Shaping a nanobody against a Lactobacillus helix-turn-helix protein

The target is a DNA-binding helix-turn-helix protein from Lactobacillus, or possibly one domain of it: MKTETETEKMLDELTKDDPKLKEYAEQYSRQLDASVAVTKLRKKEGLSQQDLADKVNVSKSTIARIENGTMNPTLKMLDKIGMAVGKHLLISYN

The starting binder is a nanobody: QVQLQESGGGLVQPGGSLRLSCAASGSIDGIFYMGWYRQAPGKQREPVAISNGGGIAFYAEPVKGRFTISRDNAQNKVYLQMNSLKPEDTAVYYCWLDSADDVDDSWGQGTQVTVSS

Residues are numbered sequentially along each chain, not by an antibody scheme. The site is mostly helical. Target Met10, Leu11, Leu14, Leu21, Tyr24 and Tyr28 form a hydrophobic surface, met largely by the binder's CDR2 loop and framework. Target Leu32 and Val36 lie against CDR1, while target Arg42 and Lys43 attract aspartates in CDR1 and CDR3.

Every structure and outcome here is computed, and none is measured. Each variant changes residues of the binder and is compared with the incumbent, the best design so far.

What happens with G54D and A57L in CDR2, where Gly54 only grazes target Thr70 and Ala57 grazes target Leu21? The variant ranks far worse than the start. It cannot be placed reliably on the target, so contacts offer no explanation, though added charge or bulk may suit this spot poorly.

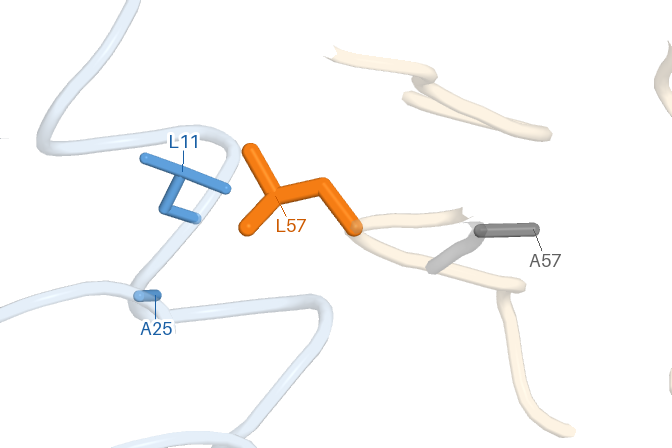
A57L is overlaid on the incumbent's pose near target Leu11 and Ala25, with the old side chain gray, the new one orange and target residues blue. In every panel, a dashed line is a polar contact in that particular model; only those that persist from model to model count as bonds in the text.

How do F32H and I50S fare, given that CDR1's Phe32 rests against target Leu32, Ser35, Val36 and Asn68 and makes a backbone hydrogen bond to target Tyr28, while CDR2's Ile50 covers target Met10, Leu11 and Leu14? The predicted effect is strongly negative. No dependable complex emerges, plausibly because both changes offer polar groups to largely hydrophobic surfaces.

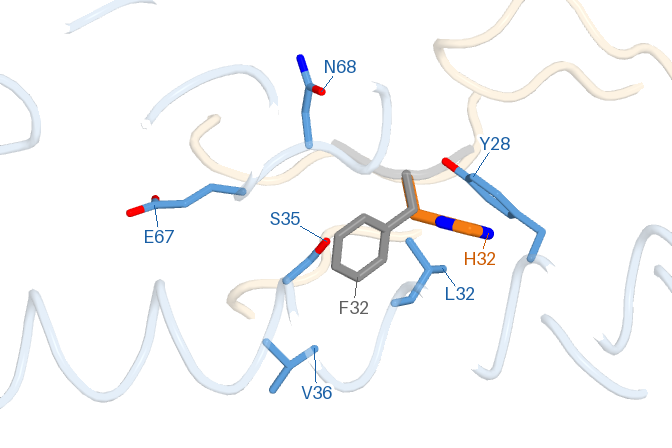
F32H is overlaid on the incumbent's pose among target Tyr28, Leu32, Val36 and Asn68.

What about N52R, F58W and D98E? In CDR2, Asn52 hydrogen-bonds to target Tyr24 and leans on Tyr28, and Phe58 nestles among target Leu11, Leu14, Thr15, Leu21, Tyr24 and Ala25. CDR3's Asp98 hydrogen-bonds to target Thr7. The trio is predicted to be very harmful and leaves the binding mode uncertain. All three side chains grow, so crowding is a possible cause.

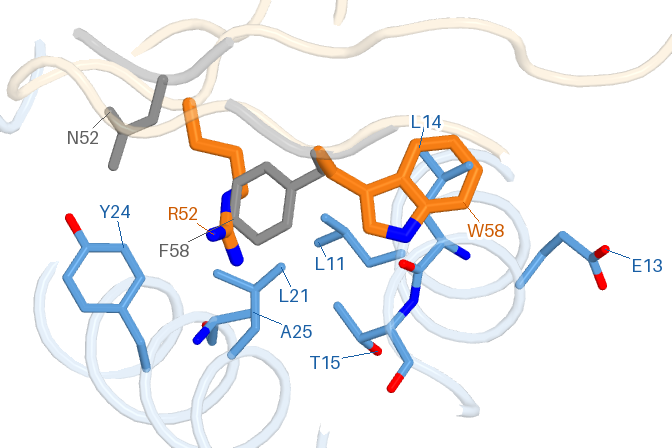
F58W and N52R are overlaid on the incumbent's pose beside target Leu11, Leu14, Leu21 and Tyr24.

What follows from G30R and I56T, when CDR1's Gly30 brushes target Glu67 and Asn68 and CDR2's Ile56 lies against target Tyr24? This variant ranks far worse, with no trustworthy placement. The loop may need glycine's flexibility, or threonine may cover the aromatic ring too poorly.

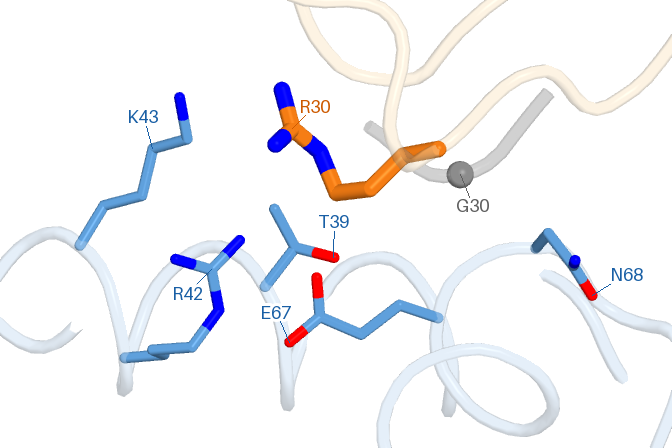
G30R is shown with target Thr39, Arg42, Lys43, Glu67 and Asn68.

Where do G54F and D98N lead, replacing the glycine beside target Thr70 and the aspartate bonded to target Thr7? The pair is predicted to be helpful, and this variant becomes the incumbent. Binder Phe54 lies against target Tyr28 and Thr70, and binder Asn98 keeps the hydrogen bond, although binder Phe32 loses its backbone bond to target Tyr28. The gain may come from burying more surface, shedding an interface charge, or both.

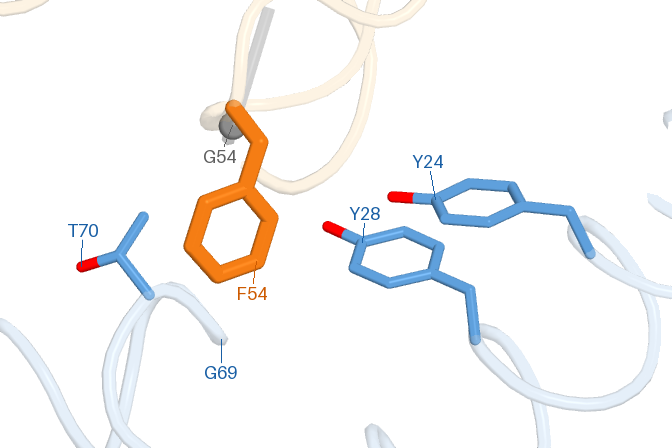
G54F is shown with target Tyr24, Tyr28, Gly69 and Thr70.

What do D29S, G53S and F54G do? Binder Asp29 forms a salt bridge with target Arg42 but sits near the like-charged Glu67. Binder Gly53 skims target Tyr28 and Thr70, the pair that binder Phe54 covers. The variant ranks worse. The new Ser29 hydrogen-bonds to target Lys43, and Ser53 to target Tyr28 and the Asn68 backbone, while Gly54 makes little contact. The added bonds apparently do not repay the loss of the ring and salt bridge.

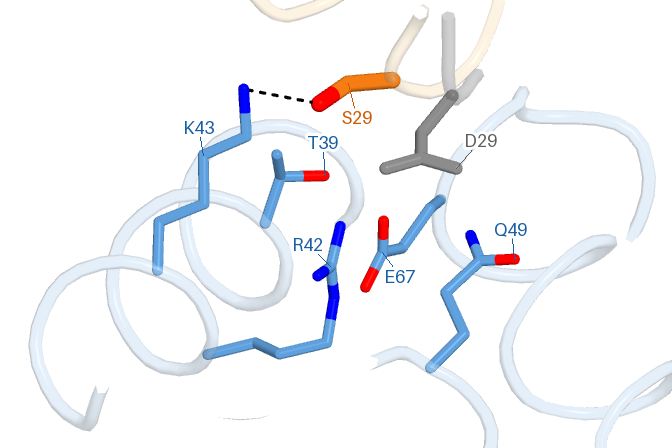
D29S is shown with target Arg42, Lys43, Gln49 and Glu67.

How does CDR1 respond to G30F, F32A and Y33F? Gly30 borders target Glu67 and Asn68, Phe32 spans target Leu32, Ser35, Val36 and Asn68, and Tyr33 meets target Thr7, Leu11 and Tyr28. The predicted effect is strongly negative. Binder Phe30 reaches target Asn68 and binder Phe33 adds target Leu32, but the side chain of binder Ala32 retains only target Leu32. Uncovering that helix may contribute to the drop.

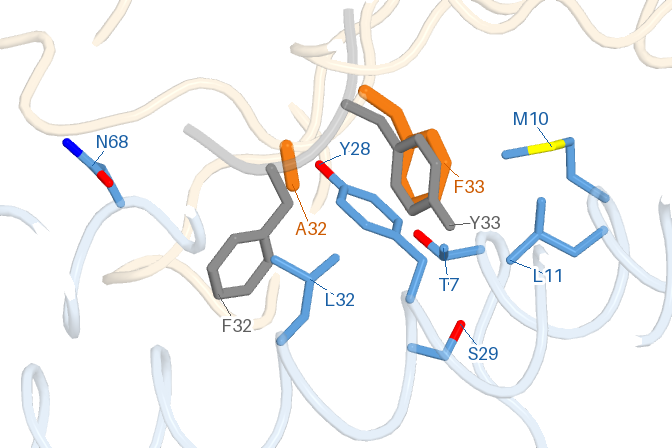
Y33F and F32A are shown with target Thr7, Leu11, Tyr28, Leu32 and Asn68.

What if D29T, F54G and I56G replace the salt bridge to target Arg42, the ring against target Tyr28 and Thr70, and the isoleucine on target Tyr24? The result ranks far worse. Binder Thr29 hydrogen-bonds to target Arg42 and Glu67 and touches Gln49, but both glycines hardly reach the target. New backbone bonds to target Tyr28 seem a poor substitute for hydrophobic contact.

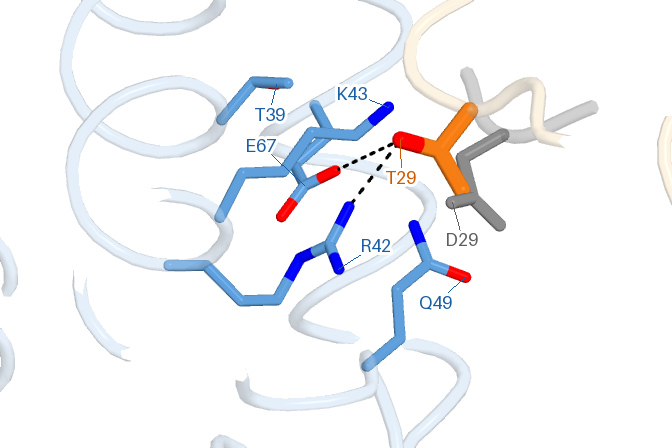
D29T is shown with target Arg42, Gln49 and Glu67.

What comes of G30N and F58Y, which alter the glycine near target Glu67 and Asn68 and the ring among the target's leucines and Tyr24? They are predicted to be very harmful. Binder Asn30 gains a hydrogen bond to target Thr39, but target Tyr24 loses both its contact with binder position 58 and its bond to binder Asn52. The added hydroxyl may disturb that cluster.

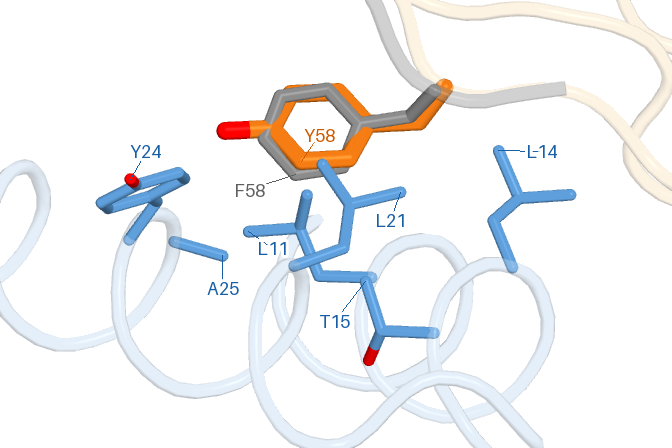
F58Y is shown with target Leu11, Leu14, Thr15, Leu21, Tyr24 and Ala25.

How about I56G, A57T and D105P, where Ile56 contacts target Tyr24, Ala57 skims target Leu21, and CDR3's Asp105 hydrogen-bonds to target Thr7? The variant ranks far worse and finds no reliable position. Glycine removes a hydrophobic side chain, while proline cannot make the same bond and restricts the backbone, so either could be responsible.

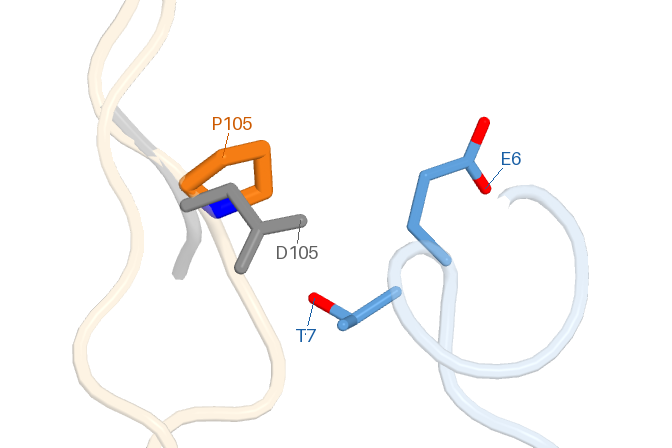
D105P is overlaid on the incumbent's pose near target Glu6 and Thr7.

What is the effect of Y33F, I50E and N52M? Binder Tyr33 touches target Thr7, Leu11 and Tyr28, Ile50 covers target Met10, Leu11 and Leu14, and Asn52 bonds to target Tyr24. The predicted effect is strongly negative, and the complex is poorly defined. Glutamate is a natural suspect, since burying a charge against methionine and leucines is costly, but it is not tested alone.

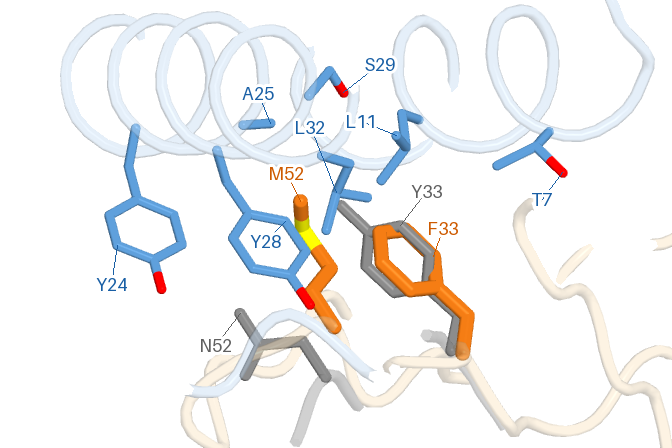
Y33F and N52M are overlaid on the incumbent's pose beside target Thr7, Leu11, Tyr24 and Tyr28.

How does CDR2 take N52V, G53N and I56M, when Asn52 and Ile56 both engage target Tyr24 and Gly53 grazes target Tyr28 and Thr70? The variant ranks worse. All three new residues touch target Tyr28, and Met56 still reaches target Tyr24, but the hydrogen bond to that tyrosine is gone. The binder shifts, its Phe32 leaving target Leu32, Ser35 and Val36 as its Ile31 takes over the first two. This rearranged fit appears less favorable.

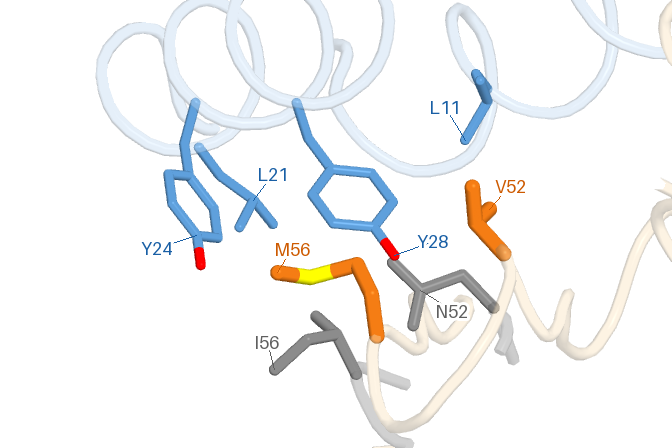
I56M and N52V are shown with target Leu11, Leu21, Tyr24 and Tyr28.

What do I50L, N98S and D101G bring? Binder Ile50 sits on target Met10, Leu11 and Leu14, Asn98 bonds to target Thr7, and CDR3's Asp101 forms a salt bridge with target Lys43. The set is predicted to be harmless, ranking about level, and the incumbent stays. Binder Leu50 and Ser98 preserve the old contacts, while Gly101 has no lasting partner. That salt bridge thus seems dispensable in this combination.

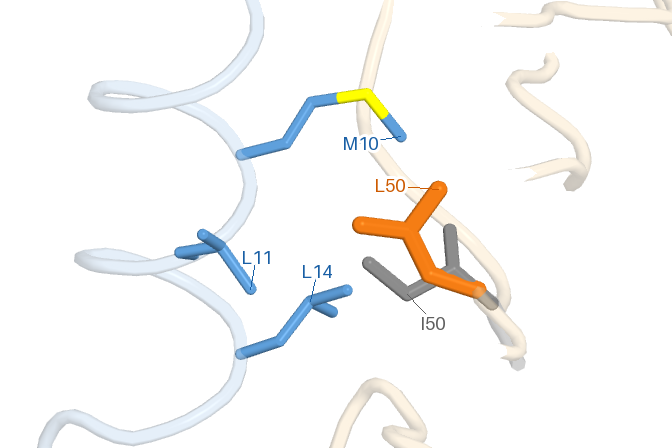
I50L is shown with target Met10, Leu11 and Leu14.

What happens when G53I accompanies F58Y, enlarging the glycine near target Tyr28 and Thr70 and the ring against the target's leucines and Tyr24? The pair ranks far worse. Binder Ile53 touches target Asn68, while binder Tyr58 and Asn52 both lose target Tyr24. The same loss in both F58Y variants casts suspicion on the hydroxyl, though neither isolates it.

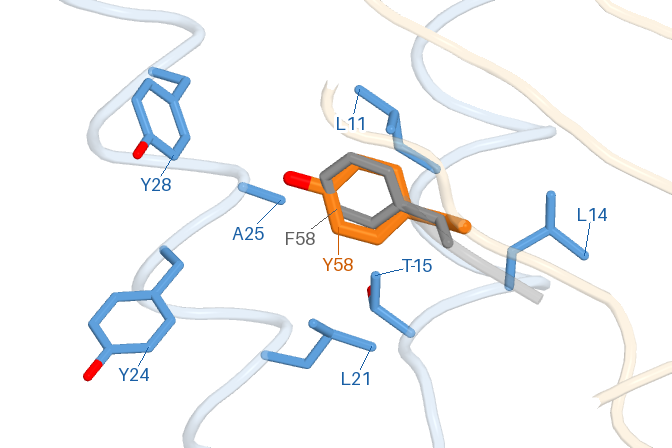
F58Y is shown with target Leu11, Leu14, Leu21, Tyr24 and Tyr28.

Where do I31L, Y59D and D101L leave the design, given that CDR1's Ile31 brushes target Asn68, CDR2's Tyr59 brushes target Leu14, and Asp101 pairs with target Lys43? They are predicted to be very harmful, and no convincing complex forms. Since the salt bridge can be spared elsewhere, a new charge near the hydrophobic patch or altered loop shapes seem likelier causes.

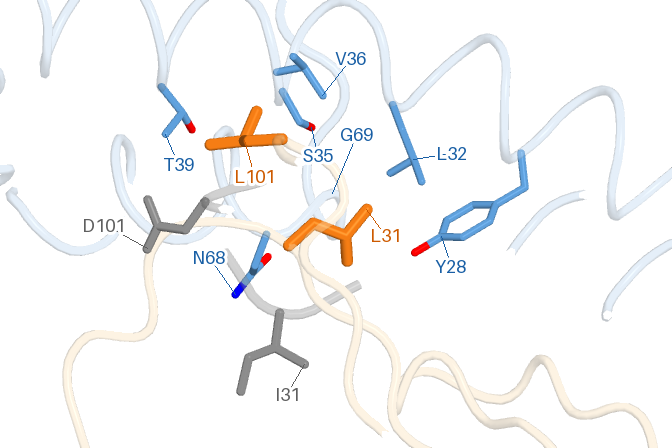
D101L and I31L are overlaid on the incumbent's pose near target Leu32, Val36, Thr39 and Asn68.

What of G30L, Y33M and D101W, which replace the glycine near target Glu67 and Asn68, the ring on target Thr7, Leu11 and Tyr28, and the partner of target Lys43? The variant ranks far worse, and its placement is unresolved. Contacts cannot say why, although added bulk in two loops or the lost tyrosine might matter.

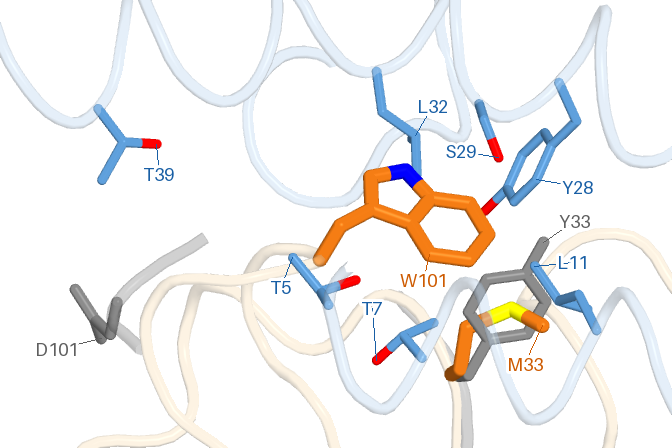
D101W and Y33M are overlaid on the incumbent's pose near target Thr7, Leu11, Tyr28 and Thr39.

How do F32I, I50L and F54L compare? Binder Phe32 covers target Leu32, Ser35, Val36 and Asn68, Ile50 covers target Met10, Leu11 and Leu14, and Phe54 covers target Tyr28 and Thr70. The predicted effect is positive, making this the incumbent. Binder Ile32 keeps target Leu32 and Asn68, Leu50 keeps the same partners, and Leu54 keeps target Thr70. Elsewhere, binder Tyr37 gains a hydrogen bond to target Glu6, and binder Asp29 and Asp101 settle against target Gln49 and Lys43, respectively. Smaller hydrophobic side chains may let the whole binder seat better, though no single change can take the credit.

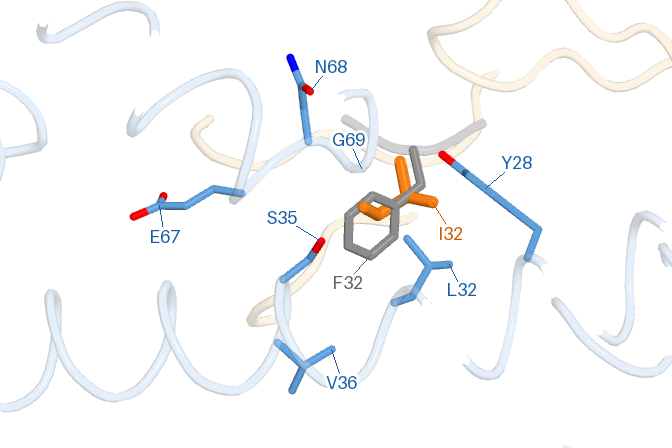
F32I is shown with target Tyr28, Leu32, Ser35, Val36 and Asn68.

The best design overall carries F32I, I50L, G54L and D98N: QVQLQESGGGLVQPGGSLRLSCAASGSIDGIIYMGWYRQAPGKQREPVALSNGLGIAFYAEPVKGRFTISRDNAQNKVYLQMNSLKPEDTAVYYCWLNSADDVDDSWGQGTQVTVSS

It ranks far better than the start, and its interface is predicted with moderate confidence.

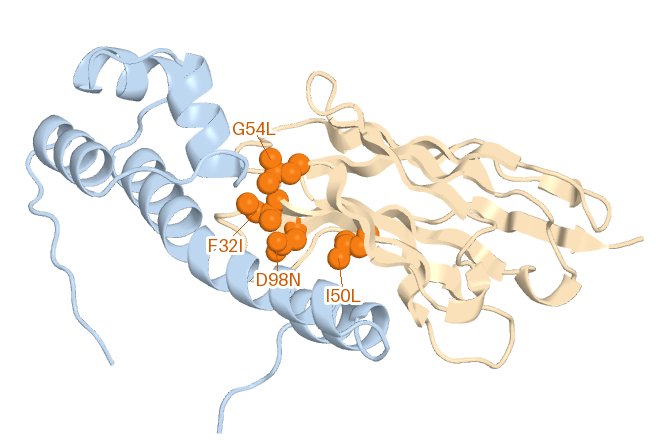
The final complex shows the target in pale blue and the binder in pale orange, with side chains that differ from the start as orange spheres.

Because changes always come in groups, lessons about single positions are inferences. The predictions favor a hydrophobic center, with binder Phe58 and leucine or isoleucine at 50 against the target's leucines, and binder Tyr37, Pro47 and Trp96 around target Met10. They favor keeping binder Tyr33, Asn52 and Ile56 around target Tyr24 and Tyr28, and placing sizable hydrophobic side chains, not necessarily aromatic, at binder positions 32 and 54. At the polar edges, they favor binder Asp29 facing target Arg42 and a small, neutral hydrogen-bonding residue at 98 facing target Thr7.

The predictions disfavor variants with polar or charged residues at binder position 50, larger rings at 58, a shortened side chain at 56, or replacements for binder Gly30 and Gly53. They also advise against giving up hydrophobic side chains in CDR2 in exchange for extra hydrogen bonds.